# Fitting a helical minibinder to a RimI-like acetylase

How do you cover an oily patch without stranding the polar groups around it? That was the problem posed by this site on the ribosomal protein S18 acetylase RimI-like enzyme from Bacillota. Leucine, isoleucine and valine side chains lay among aspartates, amides and serines, and burying a polar group without offering it a partner generally carries a cost.

The target sequence was: MGVIKNRISESLYPITIRNFVDDDIDYLILRHQILYPAEYGLSSAFVNDVNRVVHQFVGHFDASKECILIAEVDGRRLGSIAISKSDDKTAQLRFFLLEPEARGKGIGKKLIEDALDFCREKGYTHIFLETISKLKTARHIYKSKGFKITHTQENPAWGKDVIEERWDMDL

The starting binder, 72 residues long, was: MSASSLTPAEEEEKRAQMELLAENAKRYYANRGGGKPTEEEAEEVARELRDFFERDGFSDELFQEFRRRLRQ

Predicted complex (target, then binder):
């Protein structure tokens, strides 16, 4: 008993995963608009799409079936994930982003696990997501959770060699 | 080969995109420290997006205007 407590007391920081507040909307939009074009070469069409779809989601947000979760350490945002309602039984995973400094620390797995738990608590039986093939870290996490690619298509509007992917999983 | 690659409508659209990016960046920094980004913060955002502006057909004038707006 005492040995376990000593190991726990040496943890550097508690990671907080919390529901969004209005101030987080600007974080969500801007970090997708900066990080993805900078790392993956996405175009201004992607930048405009992010702004539009985040505002549409927040403007019709239904907390009884939907969520936006923010990962934090010491007040600093490290990532996001959201669940939107597609229909009564199907959820869509959206806006999954990890700051570079948060990668490789289990934060992404924790975010997706909490989002999946939310989906199960709300009665969804199926979940899907849309991503691009260049997001290798996120794709690795999706595969590890049992998502499978079900559709791909090119999207040259978002940039050269951009391939959109749909991934699906039964809950 | 055309001497101009951007129509007036395309130029207007690029300006609107630049303005949107600047507005979103200023809102983000307002949440972190109140008000506008510091000089260092503004330069870091500009540095992160420089390749994007060049790659996606924004003029140097629009990129410099983006930098000015970050400080306003």
């Amino acid at each position: 008993m005492g040995v376990i407590k000593n190991r726990i007391s040496e943890s550097l920081y508690p990671i907080t995963i919390r529901n969004f507040v209005d101030d987080d909307i600007d974080y969500l939009i801007l970090r997708h608009q900066i990080l993805y074009p900078a790392e993956y070469g996405l175009s201004s069409a992607f930048v405009n799409d992010v702004n539009r779809v985040v505002h549409q989601f927040v403007g019709h947000f239904d907390a009884s079936k939907e969520c936006i979760l923010i990962a934090e350490v010491d007040g600093r945002r490290l990532g996001s994930i959201a669940i939107s309602k597609s229909d009564d039984k199907t959820a869509q995973l959206r806006f999954f982003l990890l700051e570079p400094e948060a990668r490789g620390k289990g934060i992404g797995k924790k975010l997706i696990e909490d989002a999946l738990d939310f989906c199960r608590e709300k009665g969804y039986t199926h979940i899907f997501l849309e991503t691009i093939s260049k997001l290798k870290t996120a794709r690795h996490i999706y595969k590890s959770k049992g998502f499978k690619i079900t559709h791909t298509q090119e999207n040259p509007a978002w940039g050269k060699d951009v391939i959109e992917e749909r991934w699906d999983m039964d809950l | 080969m055309s001497a101009s690659s951007l129509t007036p409508a395309e130029e207007e659209e690029k300006r609107a995109q630049m303005e949107l990016l600047a507005e979103n960046a200023k809102r983000y920094y307002a949440n972190r420290g109140g008000g506008k980004p510091t000089e260092e913060e503004a330069e870091e955002v500009a540095r992160e997006l420089r390749d994007f502006f060049e790659r996606d057909g924004f003029s140097d004038e629009l990129f410099q205007e983006f930098r000015r707006r970050l400080r306003q």

Two binder helices met the site. Helix 1 ran from the target's S44 past N51, Q33 and L30 to D26, while helix 2 crossed I34 and P37 to reach the loop at G41, L42 and S43.

Every structure and every verdict on binding here came from computation, with nothing measured. A script chose the mutations, all in the binder, and each mutant was compared with the current lead, initially the starting design.

## Q17R, A25M and D56L

Together, Q17R, A25M and D56L were predicted to diminish binding sharply. The binder's Q17 and D56 had both hydrogen-bonded to the target's S44, and A25 had rested against the target's L30. The mutant could not be placed reliably. Leucine's side chain cannot accept hydrogen bonds, and the other replacements added bulk, but the blame could not be divided among them.

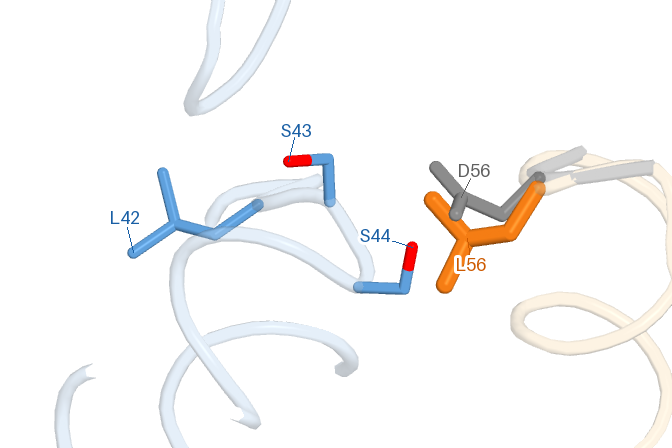
D56L, overlaid on the earlier pose near target L42, S43 and S44, with the old side chain gray, the new one orange and target residues blue, as in all close-ups. Throughout, dashed lines are the polar contacts of just the one model drawn; some don't hold up in repeat predictions, and the text doesn't count them.

## D56P

D56P scored below the current lead. The aspartate had lain against the target's S43 and hydrogen-bonded to both the backbone and side chain of S44. With proline, the binding geometry became uncertain. Losing the carboxylate was a likely cause, though proline may also have disturbed helix 2.

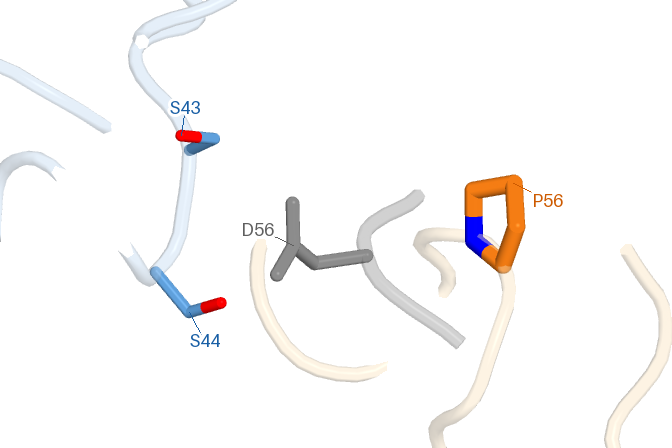
D56P, overlaid on the earlier pose beside target S43 and S44.

## Y28V

The modelled interface deteriorated with Y28V. On helix 1, the tyrosine had spread across the target's D26, Y27 and L30, whereas the valine mutant found no dependable position. Valine kept the hydrophobic character but probably lacked the reach and breadth of a ring.

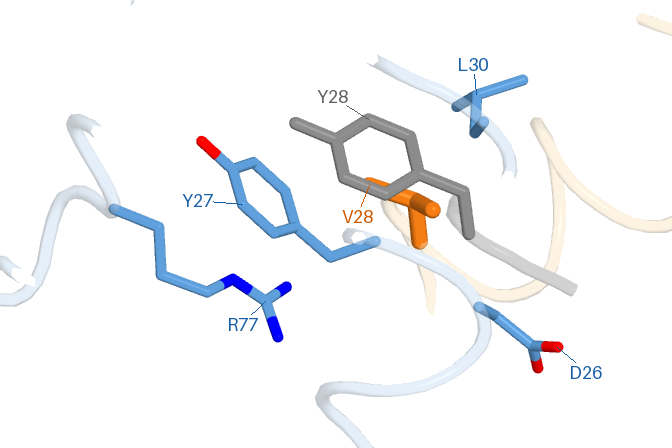
Y28V with target D26, Y27, L30 and R77.

## Y28E

Y28E was computed to be unfavorable, again leaving no trustworthy model of the complex. Glutamate would have brought negative charge toward the target's D26. Since neutral valine had also fallen short, the simplest inference was that both mutants missed the ring's packing against the target's Y27 and L30.

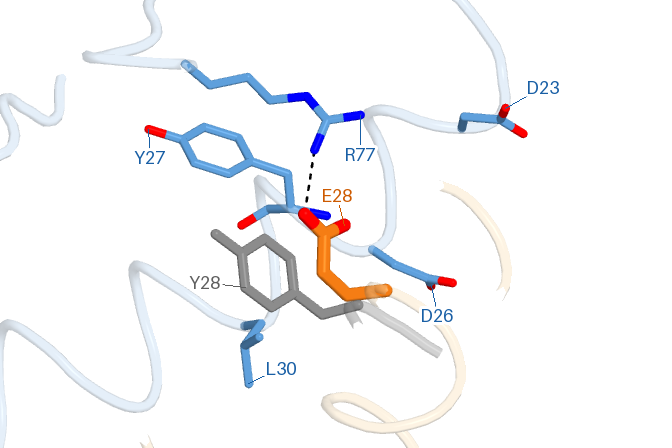
Y28E with target D23, D26, Y27, L30 and R77.

## L21V, A25I and R27Y

The combination of L21V, A25I and R27Y was predicted to diminish binding. These helix 1 positions had touched the target at Q33 and V47, at L30, and at D26, respectively, and the new arrangement was unresolved. Shortening the leucine, enlarging the alanine or removing a positive charge beside an aspartate could each have contributed.

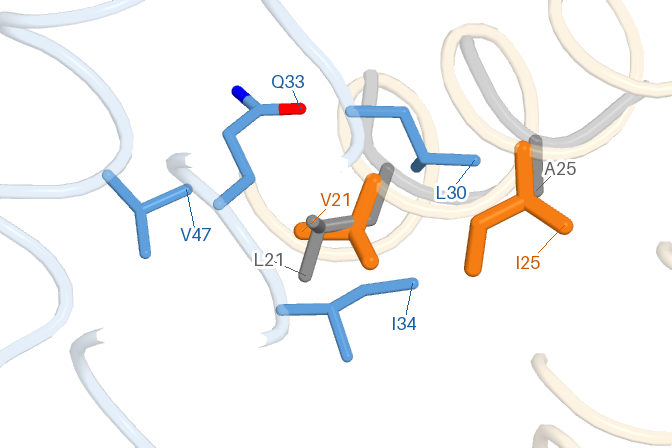
L21V and A25I, overlaid on the earlier pose near target L30, Q33, I34 and V47.

## N24E

N24E scored below the current lead. From the middle of the helix 1 face, the asparagine had hydrogen-bonded to the target's Q33 and N51, and without it the docking was ambiguous. An amide both donates and accepts hydrogen bonds. Glutamate is longer, charged and normally only an acceptor, so it probably suited these partners less well.

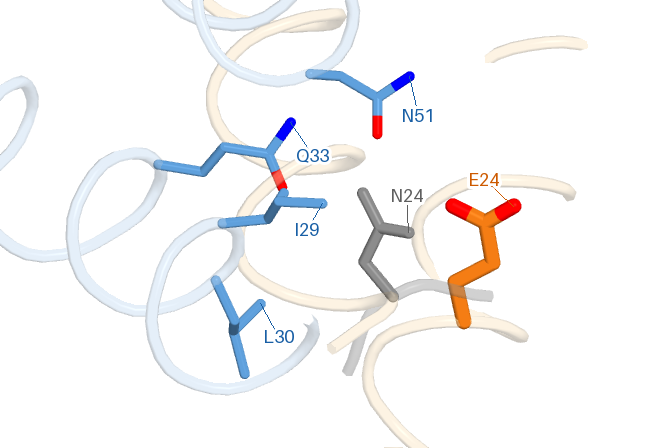
N24E, overlaid on the earlier pose among target I29, L30, Q33 and N51.

## N31L, E48M and F52V

With N31L, E48M and F52V, the modelled interface deteriorated. The binder's N31 had only grazed the target's D23 and D26, and E48 had leaned on I34, but F52 had covered the target's P37, S43, S44 and V47. No clear binding mode emerged. The lost ring was a natural suspect, although no mutant tested it alone.

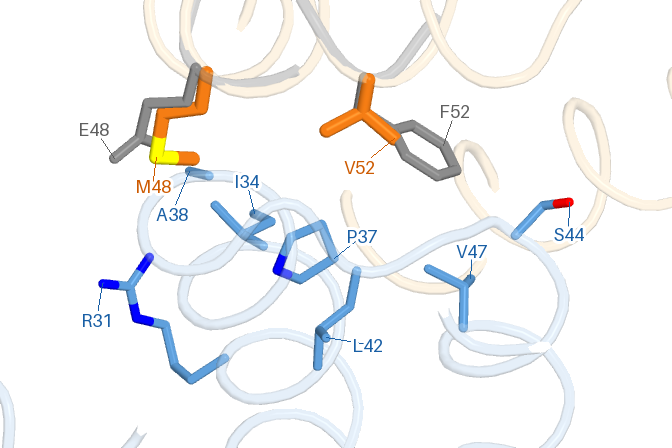
F52V and E48M, overlaid on the earlier pose near target R31, I34, P37, L42, S44 and V47.

## R55N

R55N left predicted binding essentially unchanged and was not kept. The arginine on helix 2 had lain against the target's G41 and hydrogen-bonded to the backbone of L42. Asparagine made no lasting contact with the target, which suggested that those interactions were dispensable.

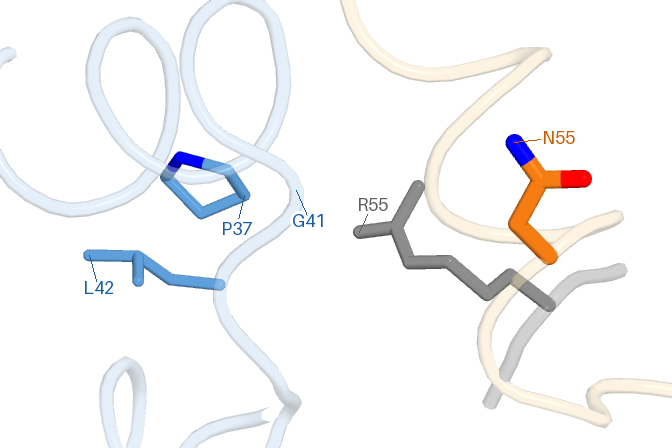
R55N beside target P37, G41 and L42.

## R55S

R55S was computed to be unfavorable, and the binder's placement became doubtful. Serine was too short to take over arginine's hold on the target's G41 and L42, yet asparagine had given up that hold at no apparent cost. The contacts did not explain the difference.

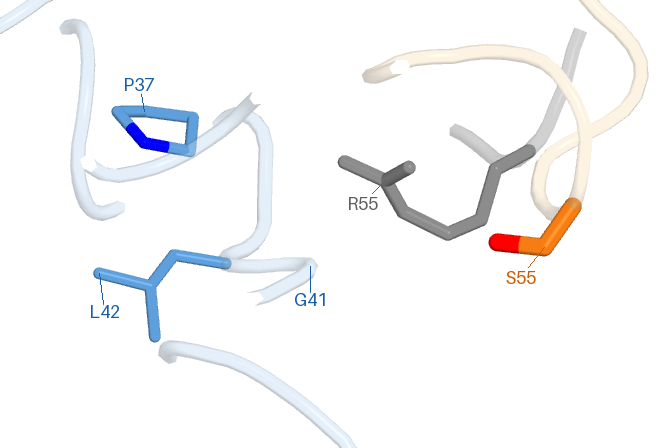
R55S beside target P37, G41 and L42.

## K26R

K26R scored about level with the current lead, which stayed in place. Neither lysine nor arginine at this helix 1 position engaged the target consistently. Exchanging one positive side chain for another away from the interface would be expected to matter little.

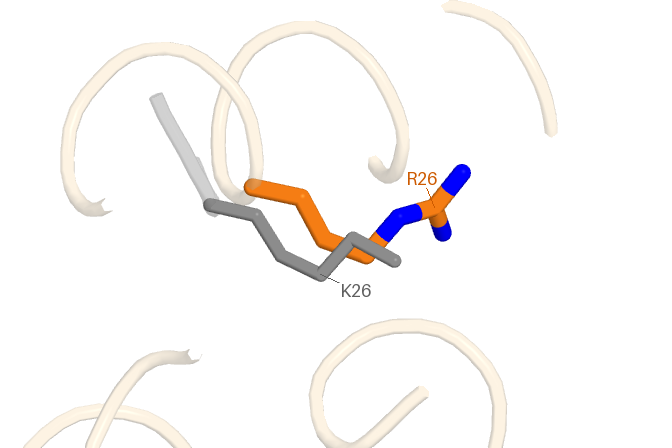
K26R, with no target residue close enough to be drawn.

## N31R

The modelled interface held steady with N31R, and the mutation was not adopted. Where asparagine had brushed the target's D23 and D26, arginine packed against them and formed salt bridges to both. Why no gain? At an exposed edge, the cost of displacing water and ordering a flexible side chain may have cancelled the attraction.

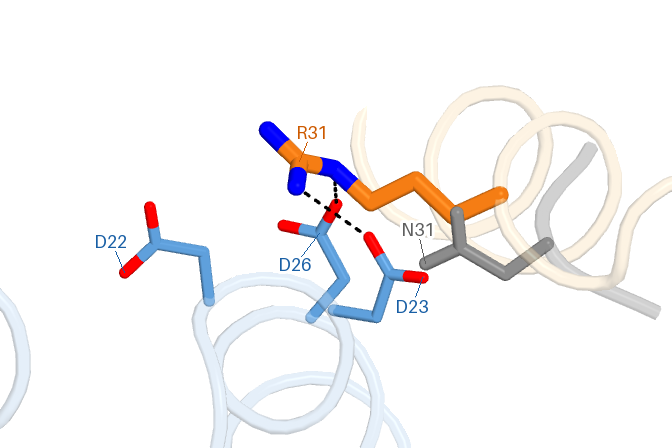
N31R with target D22, D23 and D26.

## L49F

L49F was predicted to boost binding, and this mutant became the current lead. On helix 2, leucine had reached only the target's I34. Phenylalanine kept that contact and extended to L30 and Q33. The larger, flat side chain probably covered more of the hydrophobic patch, with no new charge to bury.

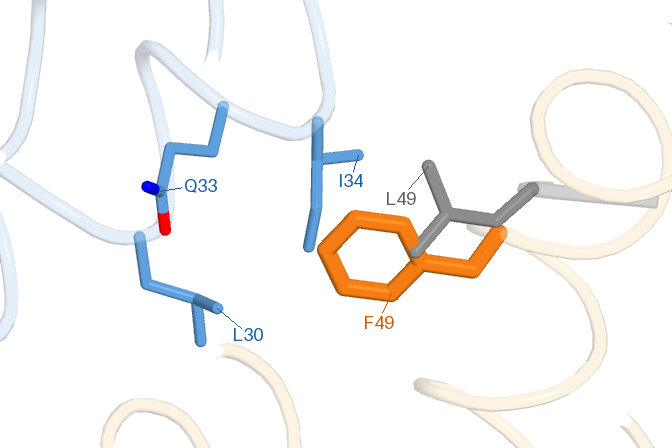
L49F against target L30, Q33 and I34.

## E48V

E48V scored far below the current lead, which now carried F49. In that lead, the binder's E48 packed against the target's I34 and also formed a salt bridge with the target's R31. The valine mutant had no convincing bound arrangement. Valine probably lacked both the charge and the length for this double role, and its branching is also less suited to a helix.

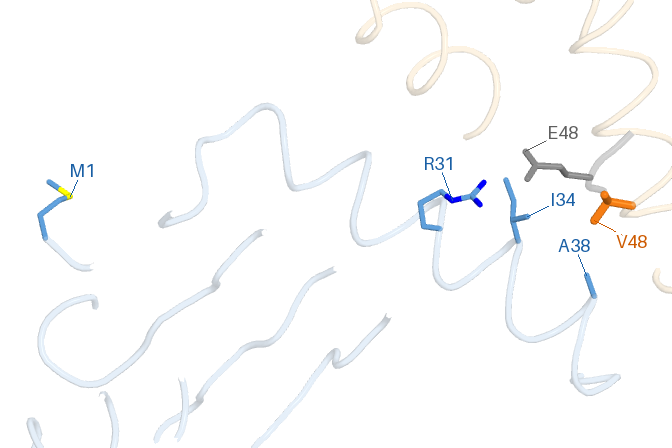
E48V near target R31, I34 and A38.

## L21R

L21R was computed to be strongly unfavorable. The helix 1 leucine had sat against the target's Q33, and with arginine the complex could not be modelled with confidence. A long, charged side chain may have been hard to accommodate there. The earlier mutant containing L21V was also consistent with a need for leucine's shape, though it carried other mutations.

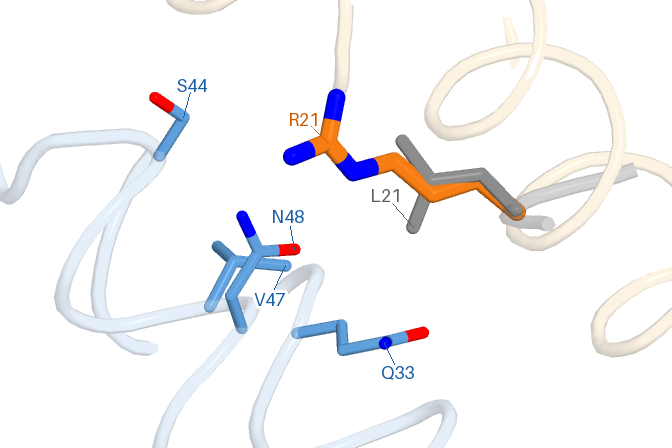
L21R among target Q33, S44, V47 and N48.

## L20A

The modelled interface deteriorated with L20A. Leucine had packed against the target's N51, while alanine kept no stable contact, and the binder's neighboring L21 lost its contact with the target's Q33. A long side chain at position 20 therefore seemed to help seat this stretch of helix 1.

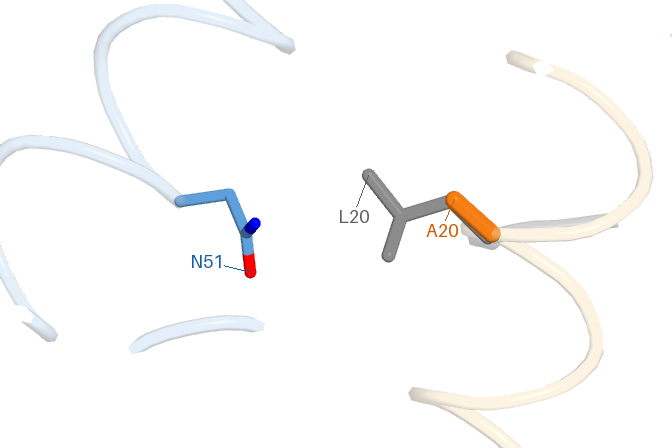
L20A opposite target N51.

## D56E

D56E was predicted to boost binding substantially, and it joined L49F in the current lead. Like aspartate, glutamate touched the target's S43 and hydrogen-bonded to the backbone and side chain of S44, though it no longer packed against S44. The binder's Q17 also regained a hydrogen bond to S44, present at the start but absent after L49F.

The extra methylene may have let the carboxylate reach its partners with better geometry while leaving room for Q17. That reading also fitted the setbacks with proline and the D56L combination, both of which removed the carboxylate.

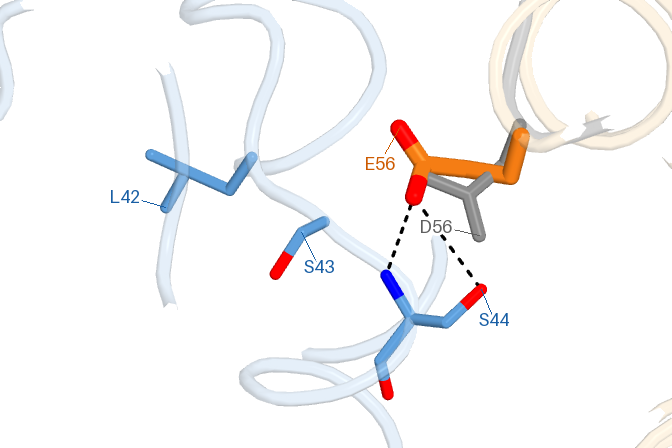
D56E beside target L42, S43 and S44.

## L20M, N31S and R32L

The mutant combining L20M, N31S and R32L scored above the current lead and replaced it. On helix 1, methionine preserved leucine's packing against the target's N51. Serine stayed against the target's D23 but lost the hydrogen bond to D26 that N31 had made in the preceding lead. Leucine at position 32, like arginine, only skimmed the target's R77.

Removing a positive charge near R77 might have eased repulsion, but the contacts offered no clear explanation, and no single mutation could be credited.

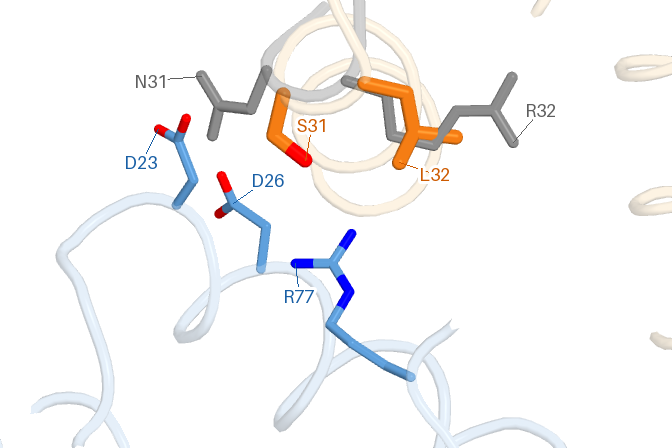
N31S and R32L near target D23, D26 and R77.

## L32P

L32P made no appreciable difference to predicted binding, so leucine stayed. Its faint contact with the target's R77 disappeared, and proline formed no steady replacement. That contact apparently contributed little, and the end of helix 1 seemed able to tolerate a proline.

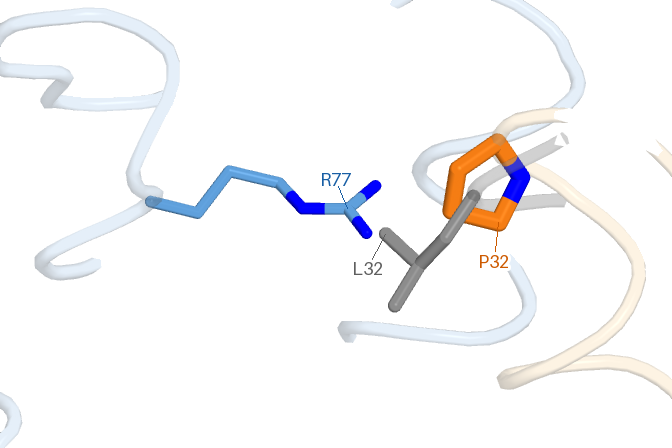
L32P near target R77.

## The design that emerged

The best design carried L20M, N31S, R32L, L49F and D56E. It scored far above the starting binder, and its interface was predicted with confidence.

Its sequence was: MSASSLTPAEEEEKRAQMEMLAENAKRYYASLGGGKPTEEEAEEVAREFRDFFEREGFSDELFQEFRRRLRQ

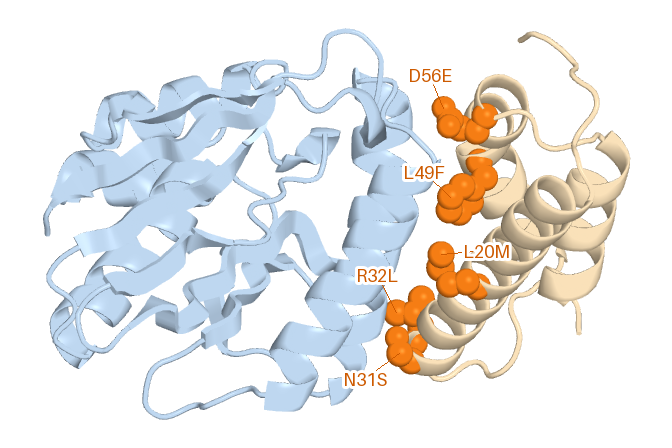
The final complex, with the target pale blue, the binder pale orange and the side chains that differ from the start shown as orange spheres.

## What the target asked of a binder

The predictions favored broad hydrophobic coverage of the site's center. The binder's Y28 lay across the target's Y27 and L30, and its F49 across L30, Q33 and I34. Binder L21 and a long nonpolar residue at position 20 supported this packing. F52, over the target's P37 and V47, and the small A25, against L30, also belonged to this surface, though neither was tested alone.

Around that center, the models favored polar side chains of the right reach. Binder E56 engaged the target's S44, joined in the final model by K14 and Q17. Binder N24 offered an amide to the target's Q33 and N51, and binder E48 paired with the target's R31. Binder positions 26, 31 and 32 tolerated the single mutations tried, and added salt bridges from position 31 brought no predicted gain. Position 55 accepted asparagine but not serine.

The changes to avoid, by these predictions, were losing the ring at binder position 28, shrinking position 20 to alanine, placing charge at 21 or 24, and removing the carboxylate at 48 or 56. The clearest single gains were modest extensions that kept a residue's chemistry: leucine to phenylalanine over the hydrophobic patch, and aspartate to glutamate beside the target's serines.